The target was the Verruc_Plancto-restricted protein from a Verrucomicrobiota bacterium.

Target sequence: MPDEKFTTAVENIIARDQRYHPDSYDFVQSALIYTQEKIKQTRGKIGHVSGQELLEGIKEYALNEFASMATMVFAEWGITRCEDFAEIVFNMVEEGMLSKTDQDSKEDFRKGFDFYEAFTKPFLPPSKR

Starting minibinder sequence: MTEQEKIILYKRASLTVSKYIKNPEVLKKMLKEFIEWGKEQIEENKDDEEFVKEMKKYIAKYEKLIEELN

Backbone model:
């Protein structure tokens, strides 16, 4: 039953925005859950996750799931830079899948990590770093 | 991130990626990158016989998968 509401919301998004593969929405939701759990462990309770905190969680979660292949997986999903995650997040907020405050903006994602530095460089052999 | 942590993540990632990547040419490219990385790890860790044995097993499995995708 929970999967049906999520699937319907993603279908609604895709109907009006075809830039991103449906699996990218599952990924971002999983990354948010990962980020919330880390923040809970650090602060002792769940609170609002900022755009920068979410981006850091996305980076960590993507390394865990895909290692150096994360850039290629994201490319298959239409994601080539952190601003694409902002578009995905705000689509999810519009559909009620996520909550945000009025202080949250897409600009928080412009100062995000570089995909090469995050996903490729750490896995290069020492001679190539 | 330590070299051991990288090994663990990469091993897990090679199992996970096939769930999301449907394009066989893209999947073959990813598996080839894992194989190249794994061979380097074998050389850097050649004194660890158990690690070398396990890494060779995964490399062989992914070489076979690449042939099946051709």
């Amino acid at each position: 039953m929970p999967d049906e509401k999520f699937t319907t919301a993603v279908e609604n998004i895709i109907a009006r925005d075809q830039r991103y593969h449906p699996d990218s929405y599952d990924f971002v939701q999983s990354a948010l859950i990962y980020t919330q759990e880390k923040i809970k462990q650090t602060r002792g309770k769940i609170g609002h996750v900022s755009g920068q905190e979410l981006l850091e969680g996305i980076k960590e979660y993507a390394l865990n799931e895909f290692a150096s292949m994360a850039t290629m997986v994201f490319a298959e999903w239409g994601i080539t830079r952190c601003e694409d995650f902002a578009e995905i997040v705000f689509n999810m907020v519009e559909e009620g899948m996520l909550s945000k405050t009025d202080q949250d903006s897409k600009e928080d994602f412009r100062k995000g990590f570089d995909f090469y530095e995050a996903f490729t460089k750490p896995f290069l052999p020492p001679s190539k770093r | 991130m330590t070299e051991q942590e990288k090994i663990i993540l990469y091993k897990r990632a090679s199992l996970t990626v096939s769930k999301y990547i449907k394009n066989p040419e893209v999947l073959k490219k990813m598996l080839k990158e894992f194989i190249e990385w794994g061979k380097e790890q074998i050389e850097e860790n050649k004194d660890d016989e158990e690690f070398v044995k396990e890494m060779k097993k995964y490399i062989a499995k992914y070489e076979k998968l690449i042939e099946e995708l051709n």

All structures and binding outcomes described here were computed, not measured.

The first variant was K6R+M30D. Binder Lys6 hydrogen-bonded to the backbone of target Pro122 and lay against Phe123, near the like charge of Arg129, while binder Met30 rested on target Met69, Met72 and Val73. Once K6R+M30D was introduced, the predicted interaction weakened. No reliable bound structure emerged. Placing a carboxylate on a hydrophobic patch was a plausible cause, although neither replacement was tested alone. The starting sequence remained the working design.

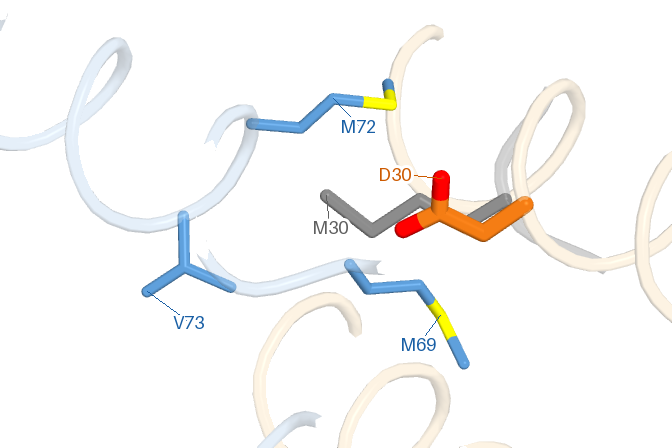
M30D near target Met69, Met72 and Val73, with the variant laid onto the earlier pose, the old side chain gray, the new one orange and target residues blue. Throughout, dashed lines are the polar contacts of just the one model drawn; the description keeps to bonds found in a majority of the models.

L9K replaced a leucine in the binder's first helix that touched target Asn64. Checked in silico, it looked neutral for binding and was not kept. Lys9 met target Leu63 and hydrogen-bonded to Asn64, suggesting that this site could accommodate a long chain with a polar tip.

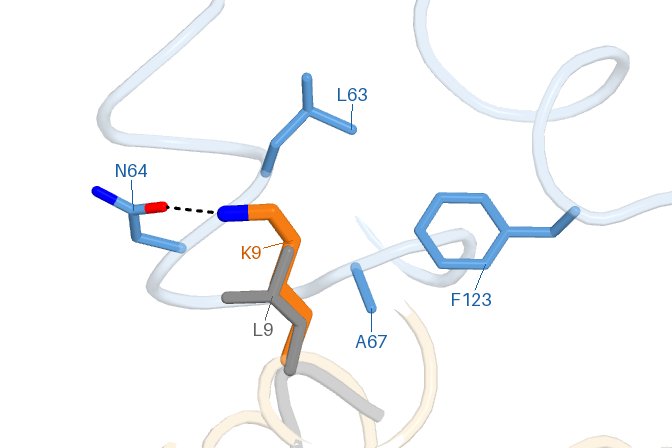
L9K beside target Leu63, Asn64, Ala67 and Phe123.

A13L+W37V enlarged binder Ala13, which sat against target Phe66 and Ala67, and shrank binder Trp37, which grazed target Phe123. What the pair produced was weaker predicted binding. The variant could not be placed with confidence. Leucine may have crowded a space suited to a methyl group, though losing the tryptophan could also have mattered.

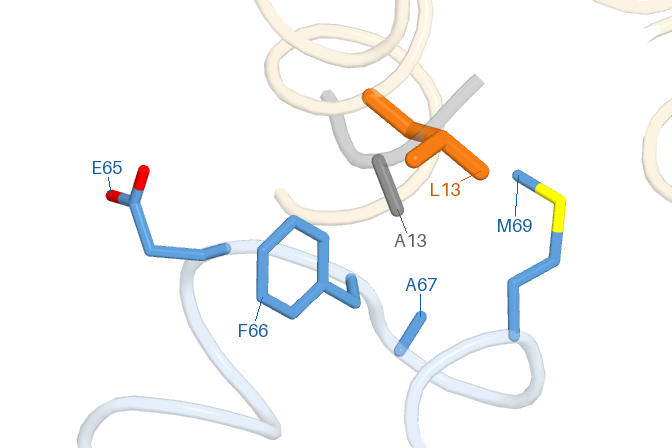
A13L among target Glu65, Phe66, Ala67 and Met69.

In V17I+K29E+M30Y, the replaced binder residues were Val17, which touched target Met69; Lys29, which touched target Met72; and Met30, which contacted both methionines and Val73. Carrying these replacements, the binder was predicted to bind worse than the working design. Its position on the target was uncertain. Added bulk around target Met69 and the charge reversal at binder position 29 were both possible causes.

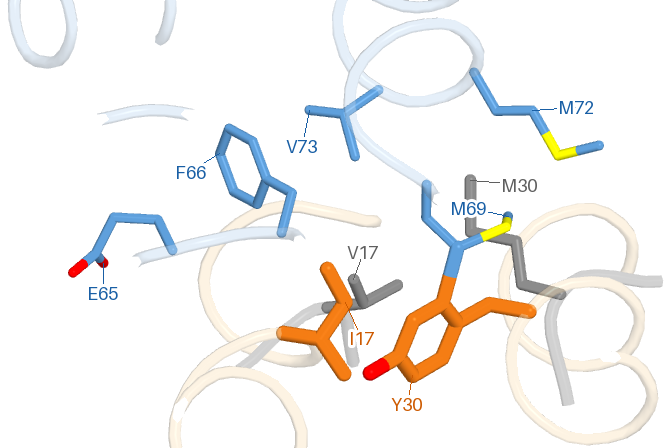
M30Y and V17I near target Phe66, Met69, Met72 and Val73.

F51H altered a residue of the binder's third helix that had no consistent contact with the target. For this replacement, the computed consequence was that binding held about level. His51 likewise made no lasting contact, which probably explained the indifference, and the working design was unchanged.

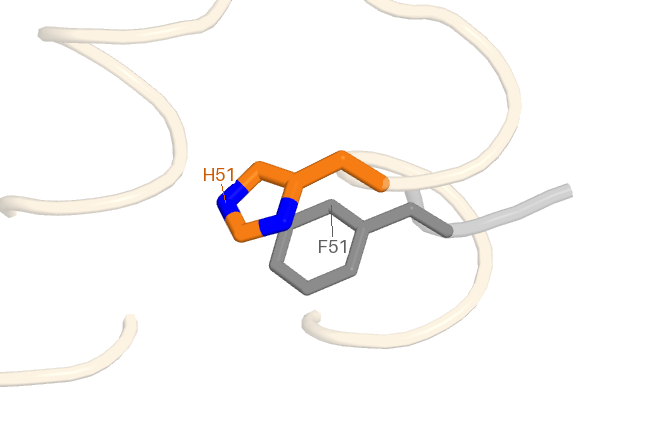
F51H, with no target residue close enough to be drawn.

L9M+A13L+I21T changed binder Leu9, next to target Asn64; binder Ala13, against target Phe66 and Ala67; and the binder's loop residue Ile21, against target Val73 and Glu76. The expectation from modelling was that this combination weakened binding. No dependable pose was found. Both variants containing A13L had lost ground, consistent with limited room there, but neither isolated that replacement.

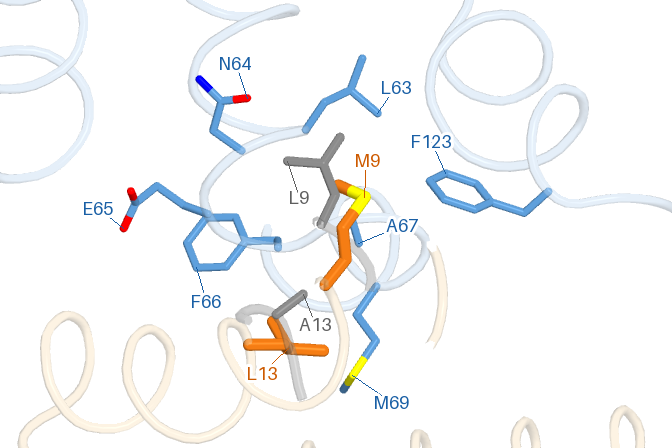
A13L and L9M alongside target Leu63, Asn64, Phe66 and Ala67.

K6E reversed the charge of binder Lys6, which contacted target Pro122 and Phe123 near Arg129. Once it was introduced, the predicted interaction persisted much as before, and the variant was not adopted. Glutamate might have been expected to suit the nearby arginine, but the pose was too uncertain to explain why no gain appeared.

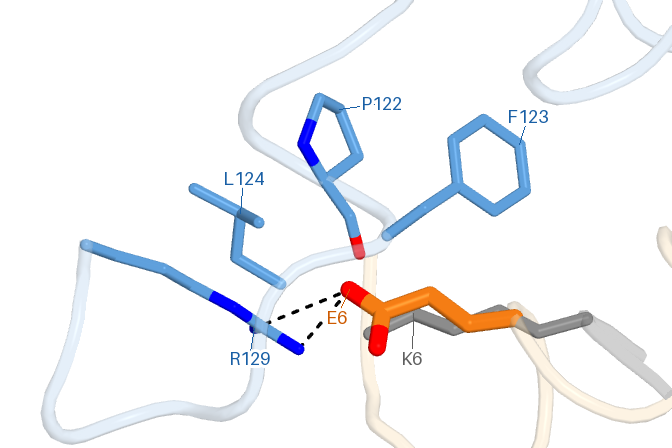
K6E near target Pro122, Phe123, Leu124 and Arg129.

T16S+E68K involved binder Thr16, which leaned on target Phe66, and binder Glu68, which made no regular target contact. Checked in silico, the pair looked like an upgrade and became the working design. Ser16 still touched target Phe66 and formed hydrogen bonds to the backbone and side chain of Glu65. Binder Glu40 also gained a salt bridge to target Lys128. Removing threonine's methyl group may have let the hydroxyl orient better, though an indirect effect of binder Lys68 could not be excluded.

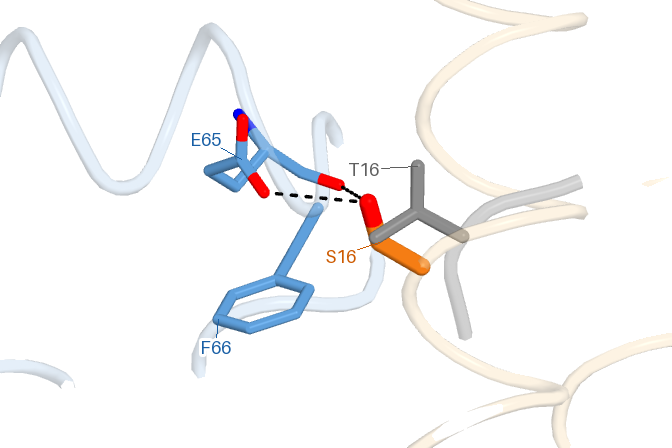
T16S beside target Glu65 and Phe66.

R12Y+Y20L replaced binder Arg12, which lay along target Asn64 and Glu65, and binder Tyr20, which met target Asp23, Phe66 and Trp77. What these replacements produced was far weaker predicted binding. There was no trustworthy pose to inspect. Leucine may have been a poor substitute for a ring among aromatic neighbours, and removing a positive charge near target Glu65 may have added to the cost.

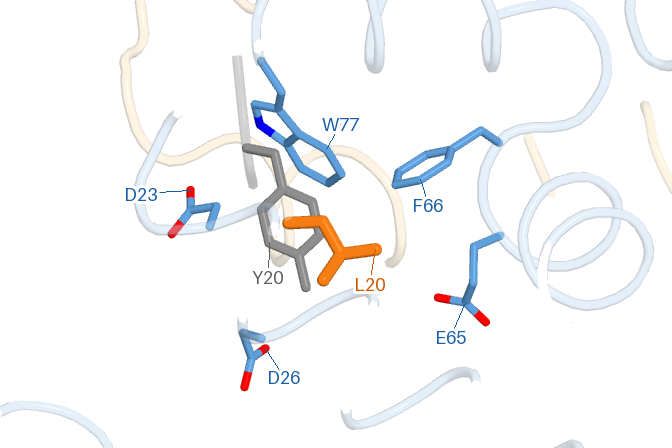
Y20L among target Asp23, Asp26, Glu65, Phe66 and Trp77.

I21A+E33R shortened binder Ile21, which touched target Val73 and Glu76, and reversed the charge of binder Glu33, which touched target Met72. Carrying both, the binder was modelled as binding worse than the working design. Its placement was unresolved, so lost hydrophobic contact at the loop was only one possible explanation.

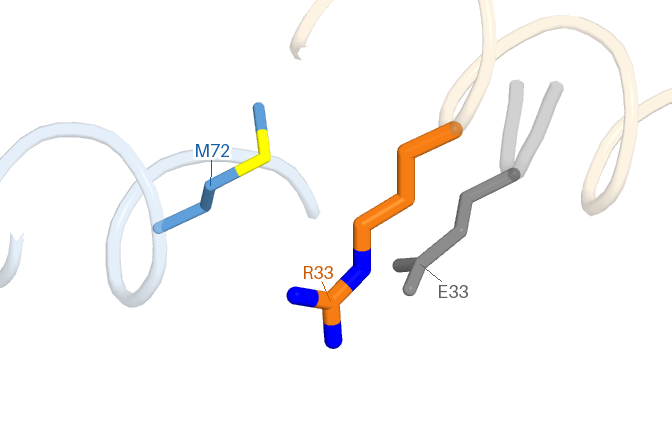
E33R next to target Met72.

L9F+R12I changed binder Leu9, now only brushing target Leu63, Asn64 and Ala67, and binder Arg12, against target Asn64 and Glu65. The predicted consequence was that binding worsened. No confident complex resulted. Both variants lacking Arg12 had fared badly, hinting that this polar stretch of the target preferred arginine, although each carried another replacement.

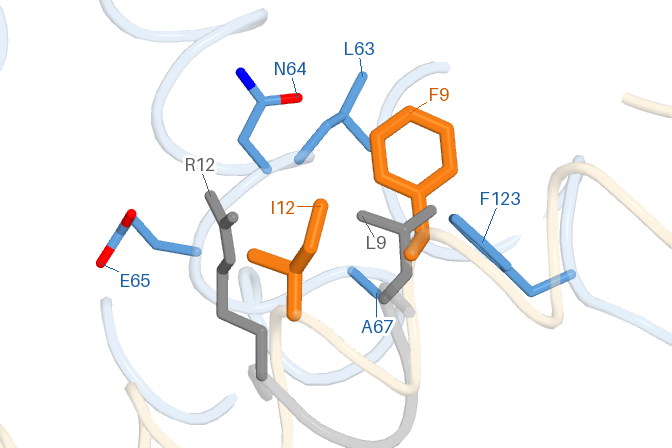
L9F and R12I near target Leu63, Asn64, Glu65 and Ala67.

L9N+A13S put polar groups at the lightly engaged binder Leu9 and at binder Ala13, which rested on target Phe66. The best estimate was that binding stayed about the same, and the pair was not kept. Asn9 remained peripheral, and Ser13, presumably small enough to fit, kept the Phe66 contact. Binder Tyr20 gained contacts with target Phe27 and Tyr61, while binder Ile21 left target Val73 and Glu76, so gains and losses may have cancelled.

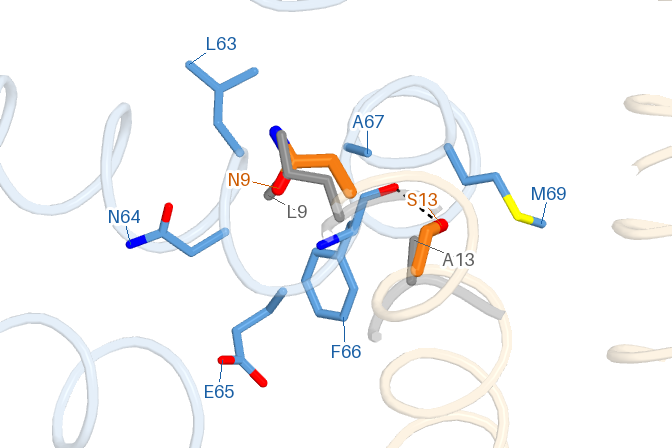
A13S and L9N alongside target Leu63, Asn64, Phe66 and Ala67.

Y20W enlarged the binder ring that lay against target Asp23, Phe66 and Trp77. Once it was introduced, the predicted interaction strengthened, and this variant became the working design. Trp20 retained target Phe66 and Trp77, reached Asp26, Phe27 and Ser30, and hydrogen-bonded to Glu65. Binder Arg12 also gained a hydrogen bond to target Asn64. The indole probably filled this partly aromatic site better while supplying an NH donor, outweighing contacts lost by binder Ser16 and Ile21.

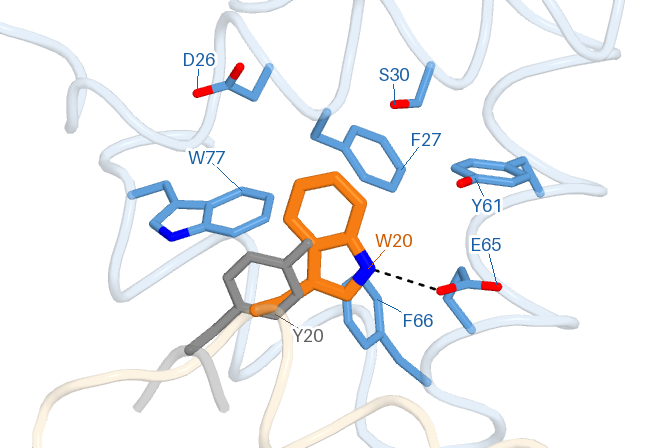
Y20W among target Asp26, Phe27, Ser30, Tyr61, Glu65, Phe66 and Trp77.

V17L+F51H lengthened binder Val17, by then just skimming target Glu65, and again replaced binder Phe51, which had no stable target contact. What the pair produced was far tighter predicted binding, and both entered the working design. Leu17 settled on target Phe66 and Met69, and His51 on target Pro125. Binder Met1 and Lys6 gained hydrogen bonds near the target's C terminus. Because F51H alone had been neutral, leucine's reach into the hydrophobic patch was the likelier cause, but histidine's new contact could have contributed in this background.

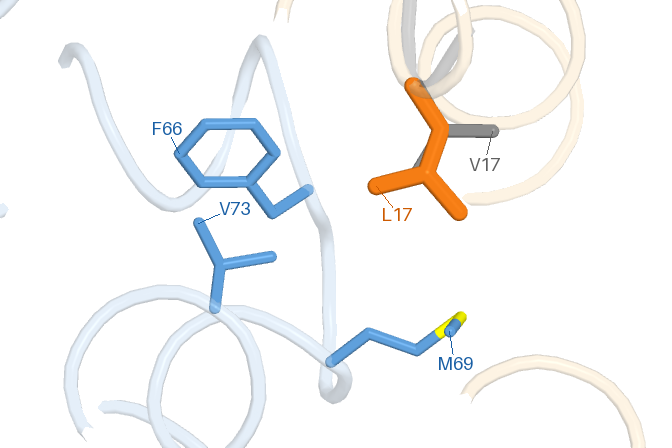
V17L near target Phe66, Met69 and Val73.

Y10F removed the hydroxyl from binder Tyr10, which contacted target Ala67, Ser68 and Phe123 and hydrogen-bonded to Ser68. Carrying Y10F, the binder was predicted to bind far worse than the working design. Phe10 held no persistent target contact, and binder Met1 and Lys6 lost hydrogen bonds to target Arg129 and Phe123, respectively. The hydroxyl had apparently anchored the ring, and perhaps that end of the helix.

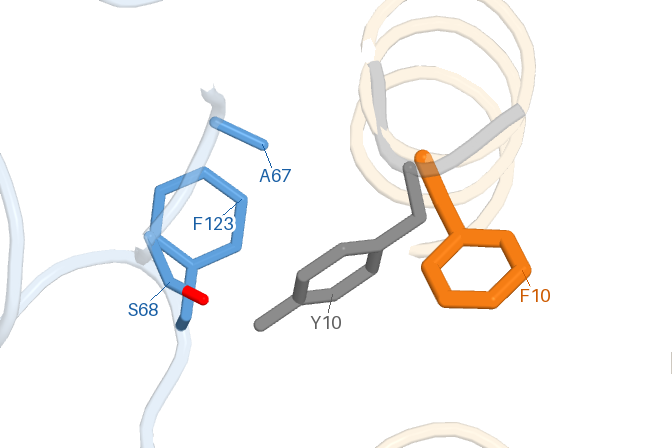
Y10F beside target Ala67, Ser68 and Phe123.

L9S shortened binder Leu9, which now rested on target Phe123. Here the computed consequence was that binding worsened. Ser9 still touched Phe123, so the contacts did not explain the decline. Lysine and asparagine had been tolerated in earlier backgrounds, making serine's small size or the changed setting more plausible causes than polarity alone.

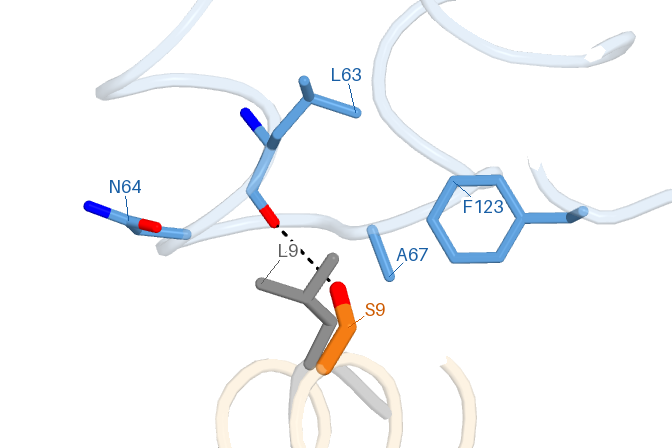
L9S near target Leu63, Asn64, Ala67 and Phe123.

Y10Q+L31I+N45M replaced binder Tyr10, the hydrogen-bond partner of target Ser68; binder Leu31, which grazed target Met69; and binder Asn45, which touched target Pro125. The expectation from modelling was weaker binding. Gln10 hydrogen-bonded to target Ser68 and still met Ala67 and Phe123, but Ile31 and Met45 made no consistent target contact, and bonds near the binder's N terminus rearranged. Satisfying Ser68 seemed insufficient to offset the missing ring or the other changes.

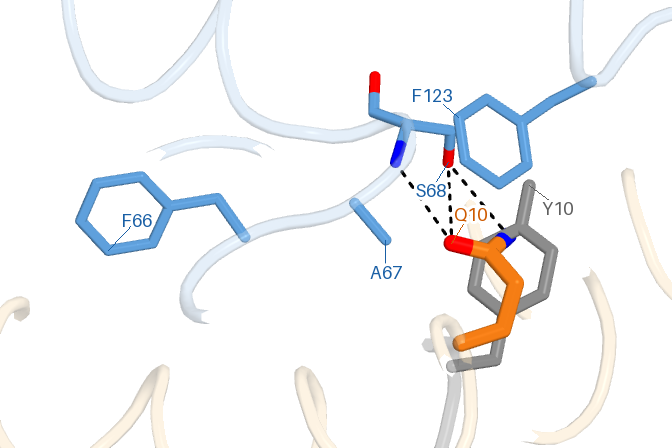
Y10Q beside target Phe66, Ala67, Ser68 and Phe123.

M30L+E33K+F34E altered the binder's second helix, where Met30 touched target Met72, Val73 and Glu76, Glu33 touched target Met72, and Phe34 touched target Met69. The best estimate was that this combination strengthened binding, and it was kept. Leu30 and Lys33 preserved their predecessors' contacts. Glu34 lay against target Met69 and Met72 and hydrogen-bonded to Ser68, which binder Tyr10 released, while binder Lys29 gained a salt bridge to target Glu76. Polar bonds added around an intact hydrophobic patch may have helped, but no single replacement could be credited.

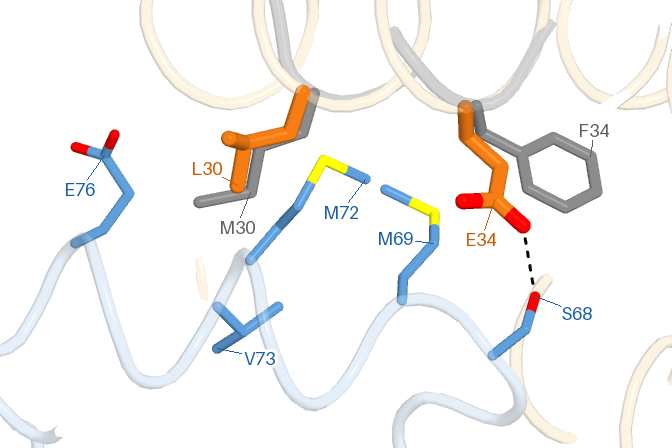
M30L and F34E near target Ser68, Met69, Met72, Val73 and Glu76.

The best design overall thus carried T16S+V17L+Y20W+M30L+E33K+F34E+F51H+E68K. It was predicted to bind far better than the starting design, and its interface was modelled with confidence.

Final sequence: MTEQEKIILYKRASLSLSKWIKNPEVLKKLLKKEIEWGKEQIEENKDDEEHVKEMKKYIAKYEKLIEKLN

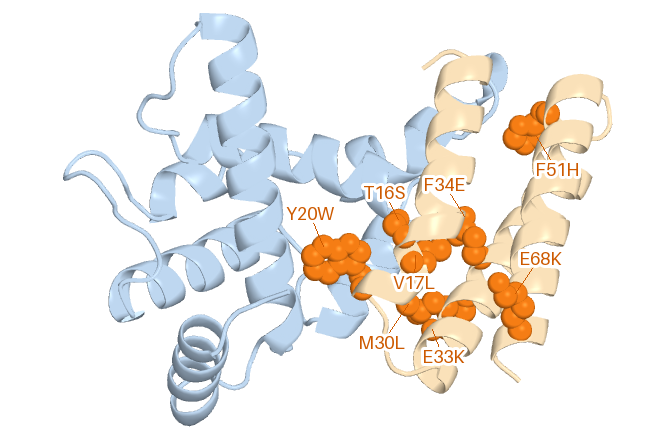
The whole final complex, with the target pale blue, the binder pale orange and side chains that differ from the start as orange spheres.

The predictions favored a binder that covered target Phe66, Met69, Met72, Val73 and Trp77 with well-fitted hydrophobic side chains. Tryptophan at binder position 20 had the most direct support, while leucines at 17 and 30 arrived in successful combinations. Small residues suited binder positions 13 and 16: alanine or serine at the first, and at the second a serine able to bond to target Glu65.

Around that core, the predictions favored a hydrogen-bond partner for target Ser68, supplied first by binder Tyr10 and finally by Glu34, with the tyrosine still lying on target Ala67 and Phe123. The best model also paired binder Arg12 with target Asn64, and binder Lys29 with target Glu76. Binder position 9 was more permissive, though serine there was unfavorable. The clearest replacement to avoid was Y10F. On the less direct evidence of combined replacements, the predictions also disfavored leucine at binder position 13 or 20, aspartate or tyrosine at 30, a smaller residue at 21, and the loss of Arg12.